The site considered here posed a problem of mixed chemistry: a binder had to cover a broad patch of aliphatic and aromatic side chains while accommodating the charged residues beside it. The target was a coenzyme Q-binding protein COQ10 START domain-containing protein from a Verrucomicrobiales bacterium, and the starting design was an 88-residue helical minibinder. All structures and binding outcomes described here were computed, not measured.

Target sequence: MIHFEKTSVLSVCARKLYDWHLQPGALEALTPPSEPVRVLNESFVLEEHAELTLELSLGPFKLHWIAHHQNIVPERRFDDIQRKGPFKHWHHQHLFEPLSEETTRMRDVIACSLPGGAVADRLLGWAVRKKLRRLFDYRHKQLYDRFGHAKPAFVTNG

Starting binder sequence: DDEEREMLAAVVEFFIAFLMEHGNPEVQRLARRYQARLERAARRSLEALREAFIEMLAEVREAMKRSGDWDSDDFEGVFRIFAWLVHQ

In the starting model, binder helix 1 lay against the target's helical stretch from Ala120 to Arg134, helix 3 met target Pro60 and Phe61, and helix 4 reached the hydrophobic surface between them. Each variant was made by mutating the current lead, the best binder design up to that point.

## Variant 1: positions 15 and 77

Phe15Arg+Gly77Thr changed a helix 1 phenylalanine with no lasting target contact and a helix 4 glycine that grazed target Pro86 and Pro115. The variant scored below the starting design and was dropped. No reliable bound structure emerged, but arginine may have disturbed the binder's own packing, or the β-branched threonine may have suited the helix poorly.

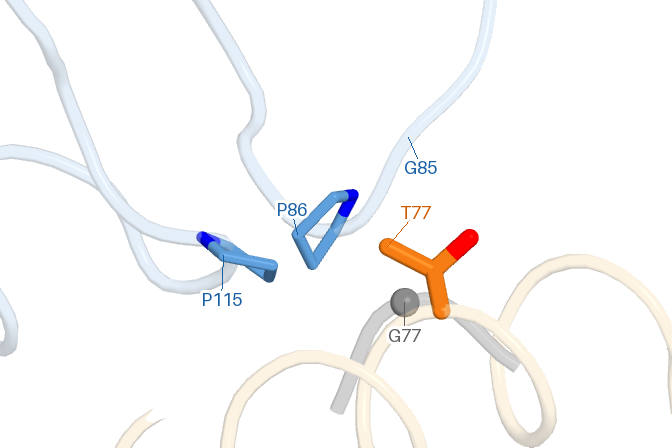
Gly77Thr beside target Gly85, Pro86 and Pro115, with the old residue gray, the new one orange and target residues blue, as in all close-ups. Only one of the repeated predictions is pictured each time, with dashes for its possible hydrogen bonds; only those that persist from model to model count as bonds in the text.

## Variant 2: positions 74 and 80

In helix 4, Asp74Leu+Arg80Ala replaced a noncontacting aspartate and an arginine that rested on target Leu63. Predicted binding was stronger, and this became the current lead. Leu74 made no steady contact, and Ala80 only brushed target Leu58, Leu63 and Pro86. New contacts therefore did not explain the gain; removing charge near a nonpolar surface or stabilizing the helix might have.

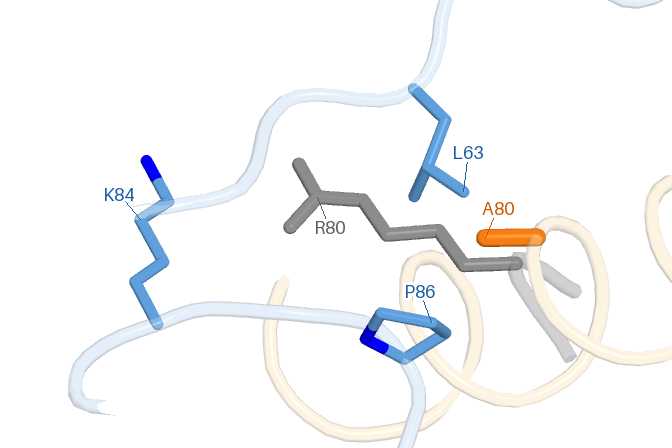
Arg80Ala with target Leu63, Lys84 and Pro86.

## Variant 3: positions 6 and 85

Glu6Pro+Leu85Tyr altered a helix 1 glutamate at the edge of target Trp126 and a helix 4 leucine seated on target Ala127 and Val128. The pair was predicted to weaken binding greatly and was discarded. The complex could not be modelled reliably. Proline may have distorted helix 1, and tyrosine may have been too large for the leucine's place.

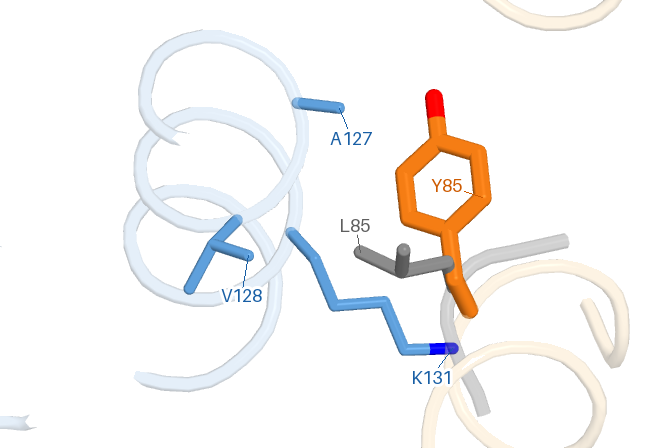
Leu85Tyr with target Ala127, Val128 and Lys131.

## Variant 4: positions 7, 10, 57 and 85

Met7Ile+Ala10Val+Leu57Glu+Leu85Asn spanned three helices. Met7 had touched target Trp126, Ala127 and Lys130, and Ala10 target Trp126; Leu57 had met target Phe61, and Leu85 target Ala127 and Val128. The variant scored far below the current lead. With no dependable bound model, the cause was uncertain, although placing polar groups against nonpolar surfaces was probably costly.

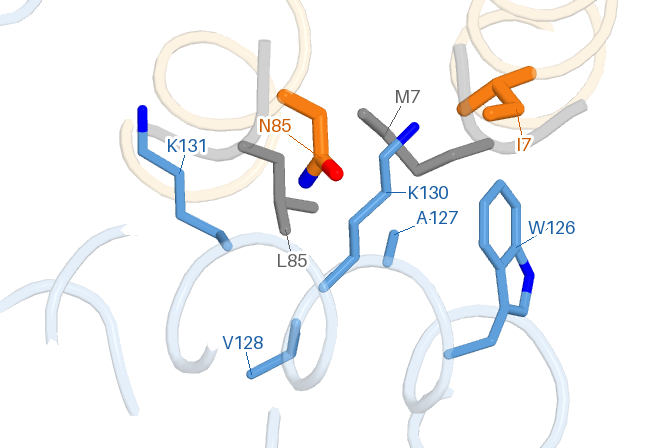
Met7Ile+Leu85Asn with target Trp126, Ala127, Val128 and Lys130.

## Variant 5: positions 83 and 88

Ala83Val+Gln88His changed a helix 4 alanine against target Phe61 and the terminal glutamine, whose backbone hydrogen-bonded to target Ser34. Predicted binding was essentially unchanged, so the current lead stood. Val83 additionally reached target Leu58, and His88 kept the backbone bond. Losses elsewhere, including binder Leu57's contact with target Phe61, may have offset the added packing.

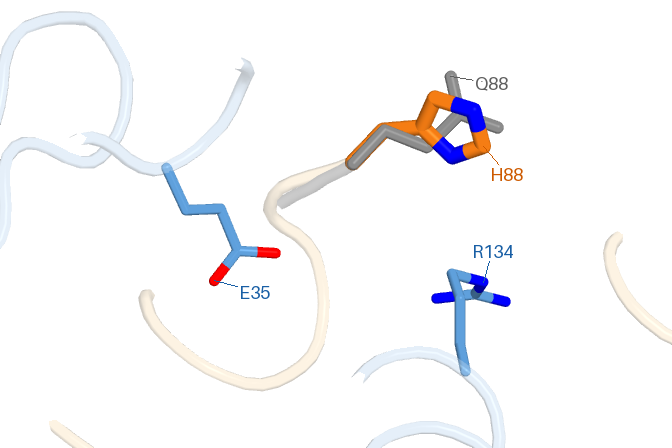
Gln88His with target Glu35 and Arg134.

## Variant 6: positions 81 and 87

Before Ile81Leu+His87Asn, the helix 4 isoleucine had contacted target Pro86, Phe87 and Leu114. The histidine, in the binder's tail, had lain against target Glu35 and Leu58 and hydrogen-bonded to target Ser34 and Lys131. The mutations were predicted to strengthen binding, and both were kept. Asn87 preserved the hydrogen bonds, while binder Val78 and Phe79 gained packing against target Pro115 and Phe61, respectively. Because the mutated residues themselves lost contact with target Phe87 and Glu35, the benefit may have come from a better seating of helix 4.

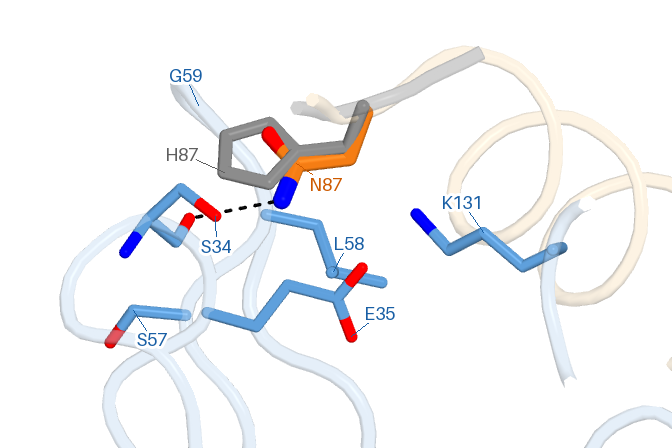
His87Asn with target Ser34, Glu35, Leu58 and Lys131.

## Variant 7: positions 14, 58, 82 and 87

Phe14Trp+Ala58Val+Phe82Trp+Asn87Ala shortened the hydrogen-bonding asparagine and enlarged three nonpolar residues. Phe14 had covered target Ala120, Leu123 and Leu124, Ala58 target Phe61, and Phe82 target Leu124. Predicted binding was weaker, and none was retained. Although Val58 added target Pro60, Trp14 kept only target Leu123, and Ala87 lost target Leu58 and the bond to target Ser34. A poorly fitting indole at position 14 was one plausible cause.

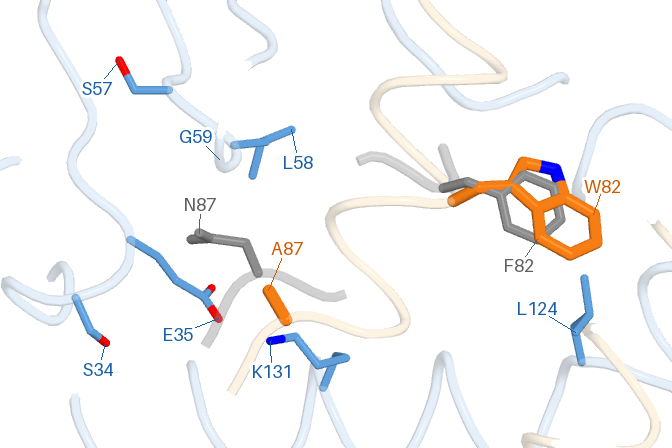
Phe82Trp+Asn87Ala with target Ser34, Leu58, Leu124 and Lys131.

## Variant 8: positions 3, 57, 85 and 88

Glu3Gln+Leu57Ile+Leu85Tyr+Gln88Tyr replaced a glutamate salt-bridged to target Lys130, the leucines on target Phe61 and on target Ala127 and Val128, and a glutamine whose backbone bonded to target Ser34 and Arg134. The result scored far below the current lead and had no trustworthy binding geometry. It shared Leu85Tyr with variant 3, which suggested, without proving, that the ring did not fit there.

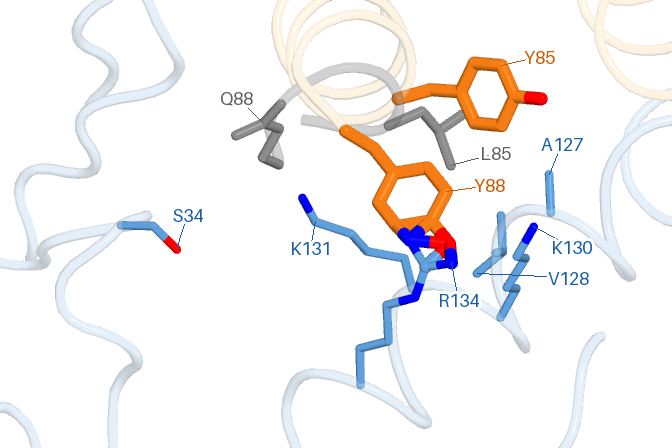
Leu85Tyr+Gln88Tyr with target Ser34, Ala127, Val128 and Arg134.

## Variant 9: positions 79, 80 and 83

Phe79Leu+Ala80Glu+Ala83Phe remodelled helix 4, where Phe79 and Ala83 had touched target Phe61, and Ala80 target Leu63 and Pro86. Predicted binding was much weaker, and the variant was set aside. Leu79 lost contact, Glu80 kept the alanine's partners, and Phe83 met target Leu58 and Phe61, while binder Leu57 left that ring. Crowding by Phe83 or a carboxylate against nonpolar residues could have been responsible.

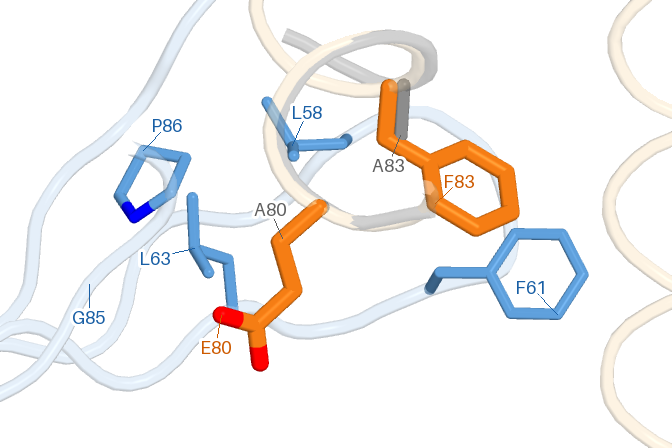
Ala80Glu+Ala83Phe with target Leu58, Phe61, Leu63 and Pro86.

## Variant 10: positions 85 and 87

Leu85Gln+Asn87Lys exchanged the leucine on target Ala127 and Val128 and the asparagine contacting target Ser34, Leu58 and Lys131. This was predicted to weaken binding sharply, leaving the current lead in place. No credible complex was obtained. Glutamine probably sacrificed hydrophobic packing, and the new lysine may have been repelled by target Lys131.

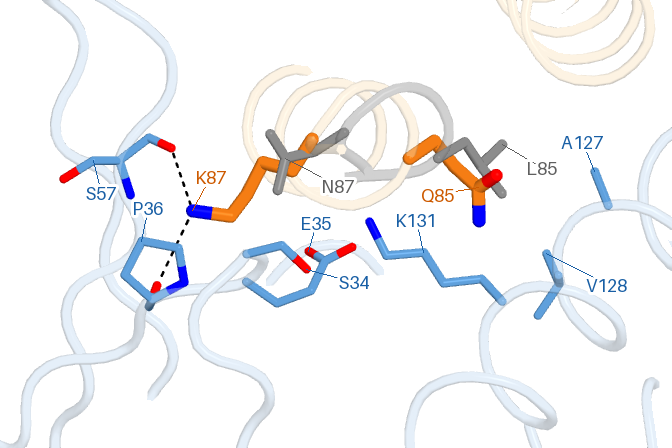
Leu85Gln+Asn87Lys with target Ser34, Glu35, Ala127, Val128 and Lys131.

## Variant 11: positions 77, 84, 85 and 87

Gly77Glu+Trp84Phe+Leu85Ile+Asn87Ala included the helix 4 tryptophan nestled among target Leu58, Phe87, Val128, Lys131, Leu132 and Leu135. Binder Gly77, Leu85 and Asn87 had the partners already described. The variant scored about level with the current lead and was not adopted. Phe84 retained target Phe87, Lys131 and Leu135, Ile85 retained target Val128, Ala87 lost the bond to target Ser34, and Glu77 skimmed the surface. Conserving aromatic and aliphatic character at 84 and 85 may have made the thinner contacts tolerable.

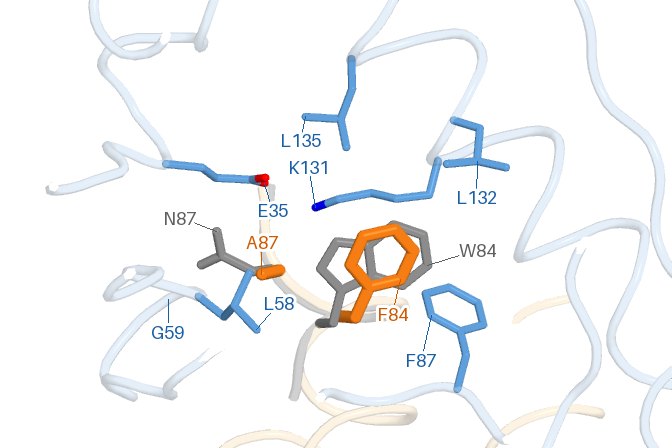
Trp84Phe+Asn87Ala with target Leu58, Phe87, Lys131, Leu132 and Leu135.

## Variant 12: positions 58 and 81

Ala58Arg+Leu81Gln changed a helix 3 alanine on target Phe61 and the leucine on target Pro86 and Leu114. Weaker predicted binding ruled the pair out. Arg58 still touched target Phe61, and Gln81 lay against target Leu114 and Pro115, so both put polar side chains on nonpolar surfaces, probably at a cost in desolvation.

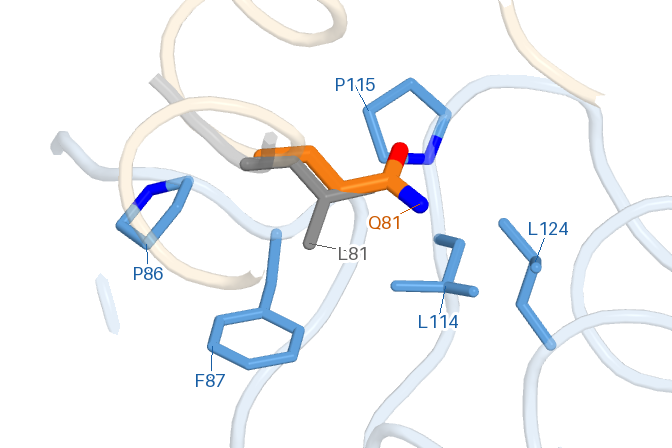
Leu81Gln with target Pro86, Phe87, Leu114 and Pro115.

## Variant 13: positions 3 and 14

In helix 1, Glu3Gln+Phe14Met replaced the salt-bridge partner of target Lys130 and the ring over target Ala120, Leu123 and Leu124. The variant scored below the current lead. Gln3 made no lasting contact, and Met14 no longer reached target Ala120; either loss could have accounted for the decline.

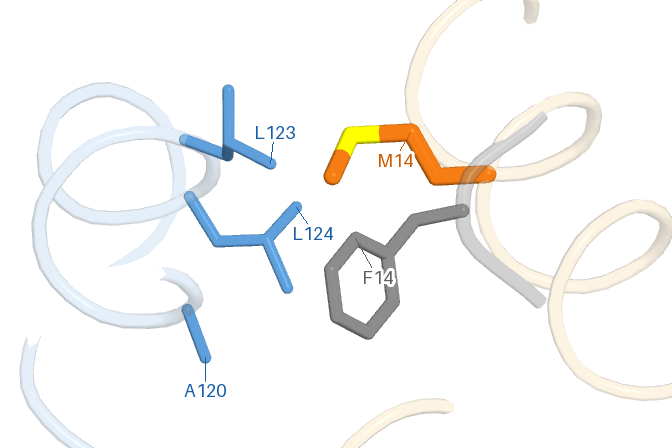
Phe14Met with target Ala120, Leu123 and Leu124.

## Variant 14: positions 1, 62 and 80

Asp1Ser+Glu62Ala+Ala80Gln altered two acidic residues outside the interface and the alanine on target Leu63 and Pro86. Predicted binding hardly moved, and the current lead remained. Gln80 kept the same partners, suggesting that this position had room for a longer, neutral side chain.

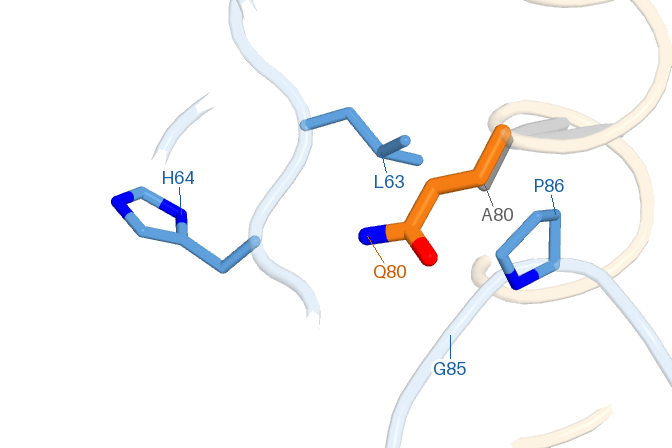
Ala80Gln with target Leu63, His64, Gly85 and Pro86.

## Variant 15: positions 3, 6 and 14

Glu3Lys+Glu6Ile+Phe14Leu reversed the charge facing target Lys130 and replaced both the glutamate grazing target Trp126 and the ring on target Ala120, Leu123 and Leu124. The combination was predicted to weaken binding and was rejected. Neither Lys3 nor Ile6 held a contact, and Leu14 missed target Ala120. These losses echoed variant 13, and binder Arg50, now close to target Arg134, may have added repulsion.

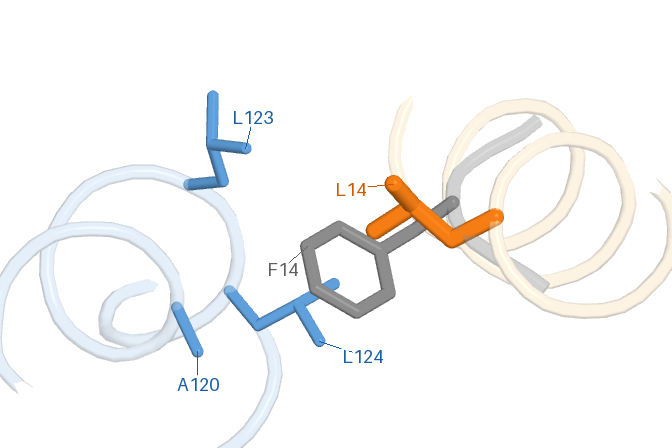
Phe14Leu with target Ala120, Leu123 and Leu124.

## Variant 16: positions 77, 83 and 88

Gly77Gln+Ala83Val+Gln88Val changed the glycine near target Pro86 and Pro115, the alanine on target Phe61, and the glutamine whose backbone bonded to target Ser34 and Arg134. The variant scored above the current lead and replaced it. Gln77 packed against both prolines and hydrogen-bonded to the backbone of target Gly85 and Phe87. Val83 added target Leu58, and Val88 met target Ala127, although the tail lost its bonds to target Ser34. Since Ala83Val had accompanied no gain in variant 5, Gln77 was a plausible contributor, but it was not tested alone.

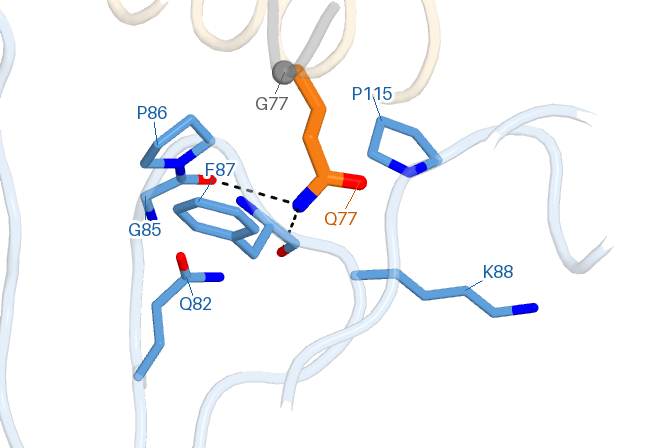
Gly77Gln with target Gly85, Pro86, Phe87 and Pro115.

## Variant 17: positions 6, 73, 79 and 82

Glu6Arg+Asp73Gly+Phe79His+Phe82Met replaced two acidic residues then without steady contacts and the helix 4 phenylalanines on target Phe61 and Leu124. Predicted binding was stronger, and all four were carried forward. Arg6, His79 and Met82 only lightly touched target Trp126, Phe61 and Leu124, respectively, and binder Phe14 lost target Leu123. The contacts did not explain the gain; a glycine in the loop before helix 4 may have eased strain.

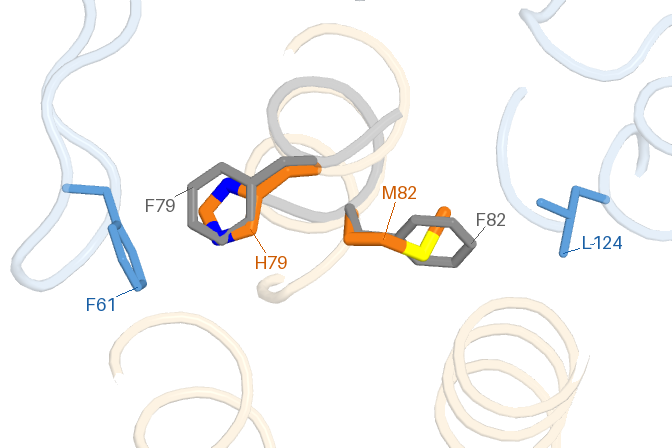
Phe79His+Phe82Met with target Phe61 and Leu124.

## The final design

Variant 17 was the best design overall, combining the mutations of variants 2, 6, 16 and 17. It scored far above the starting design, and its interface was predicted with confidence.

Final binder sequence: DDEERRMLAAVVEFFIAFLMEHGNPEVQRLARRYQARLERAARRSLEALREAFIEMLAEVREAMKRSGDWDSGLFEQVHALMVWLVNV

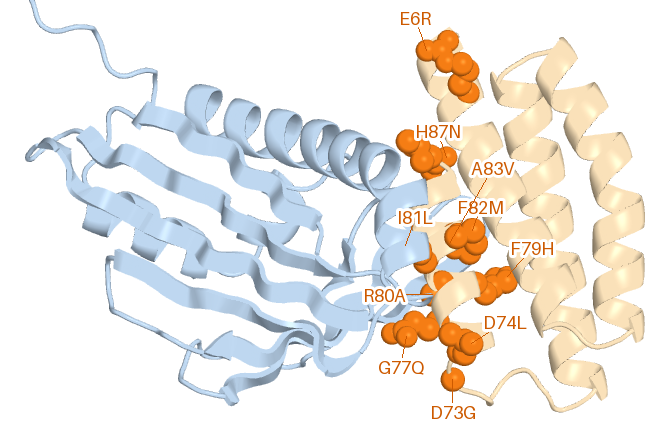
The final complex, with the target pale blue, the binder pale orange and side chains that differ from the start as orange spheres.

The predictions favored a hydrophobic interface centered on binder helix 4: an aromatic residue at 84 against target Phe87 and Lys131, leucine or isoleucine at 85 against target Val128, and leucine at 81 against target Leu114. They also favored a compact nonpolar residue at 83 and an uncharged one at 80. On the flanks, binder Met7 and Phe14 covered the target's helical stretch, while binder Ile54, Leu57 and Ala58 gathered around target Phe61. Polar residues fitted where they had partners: binder Glu3 with target Lys130, binder Gln77 with the backbone of target Gly85 and Phe87, and binder Asn87 with target Glu35.

The predictions disfavored polar or aromatic replacements at 85 most consistently. They also went against variants with glutamine at 81, charge at 57, 58 or 80, a large ring at 83, proline in helix 1, or substitutions of binder Glu3 and Phe14. Because every variant carried several mutations, each of these preferences remained an inference.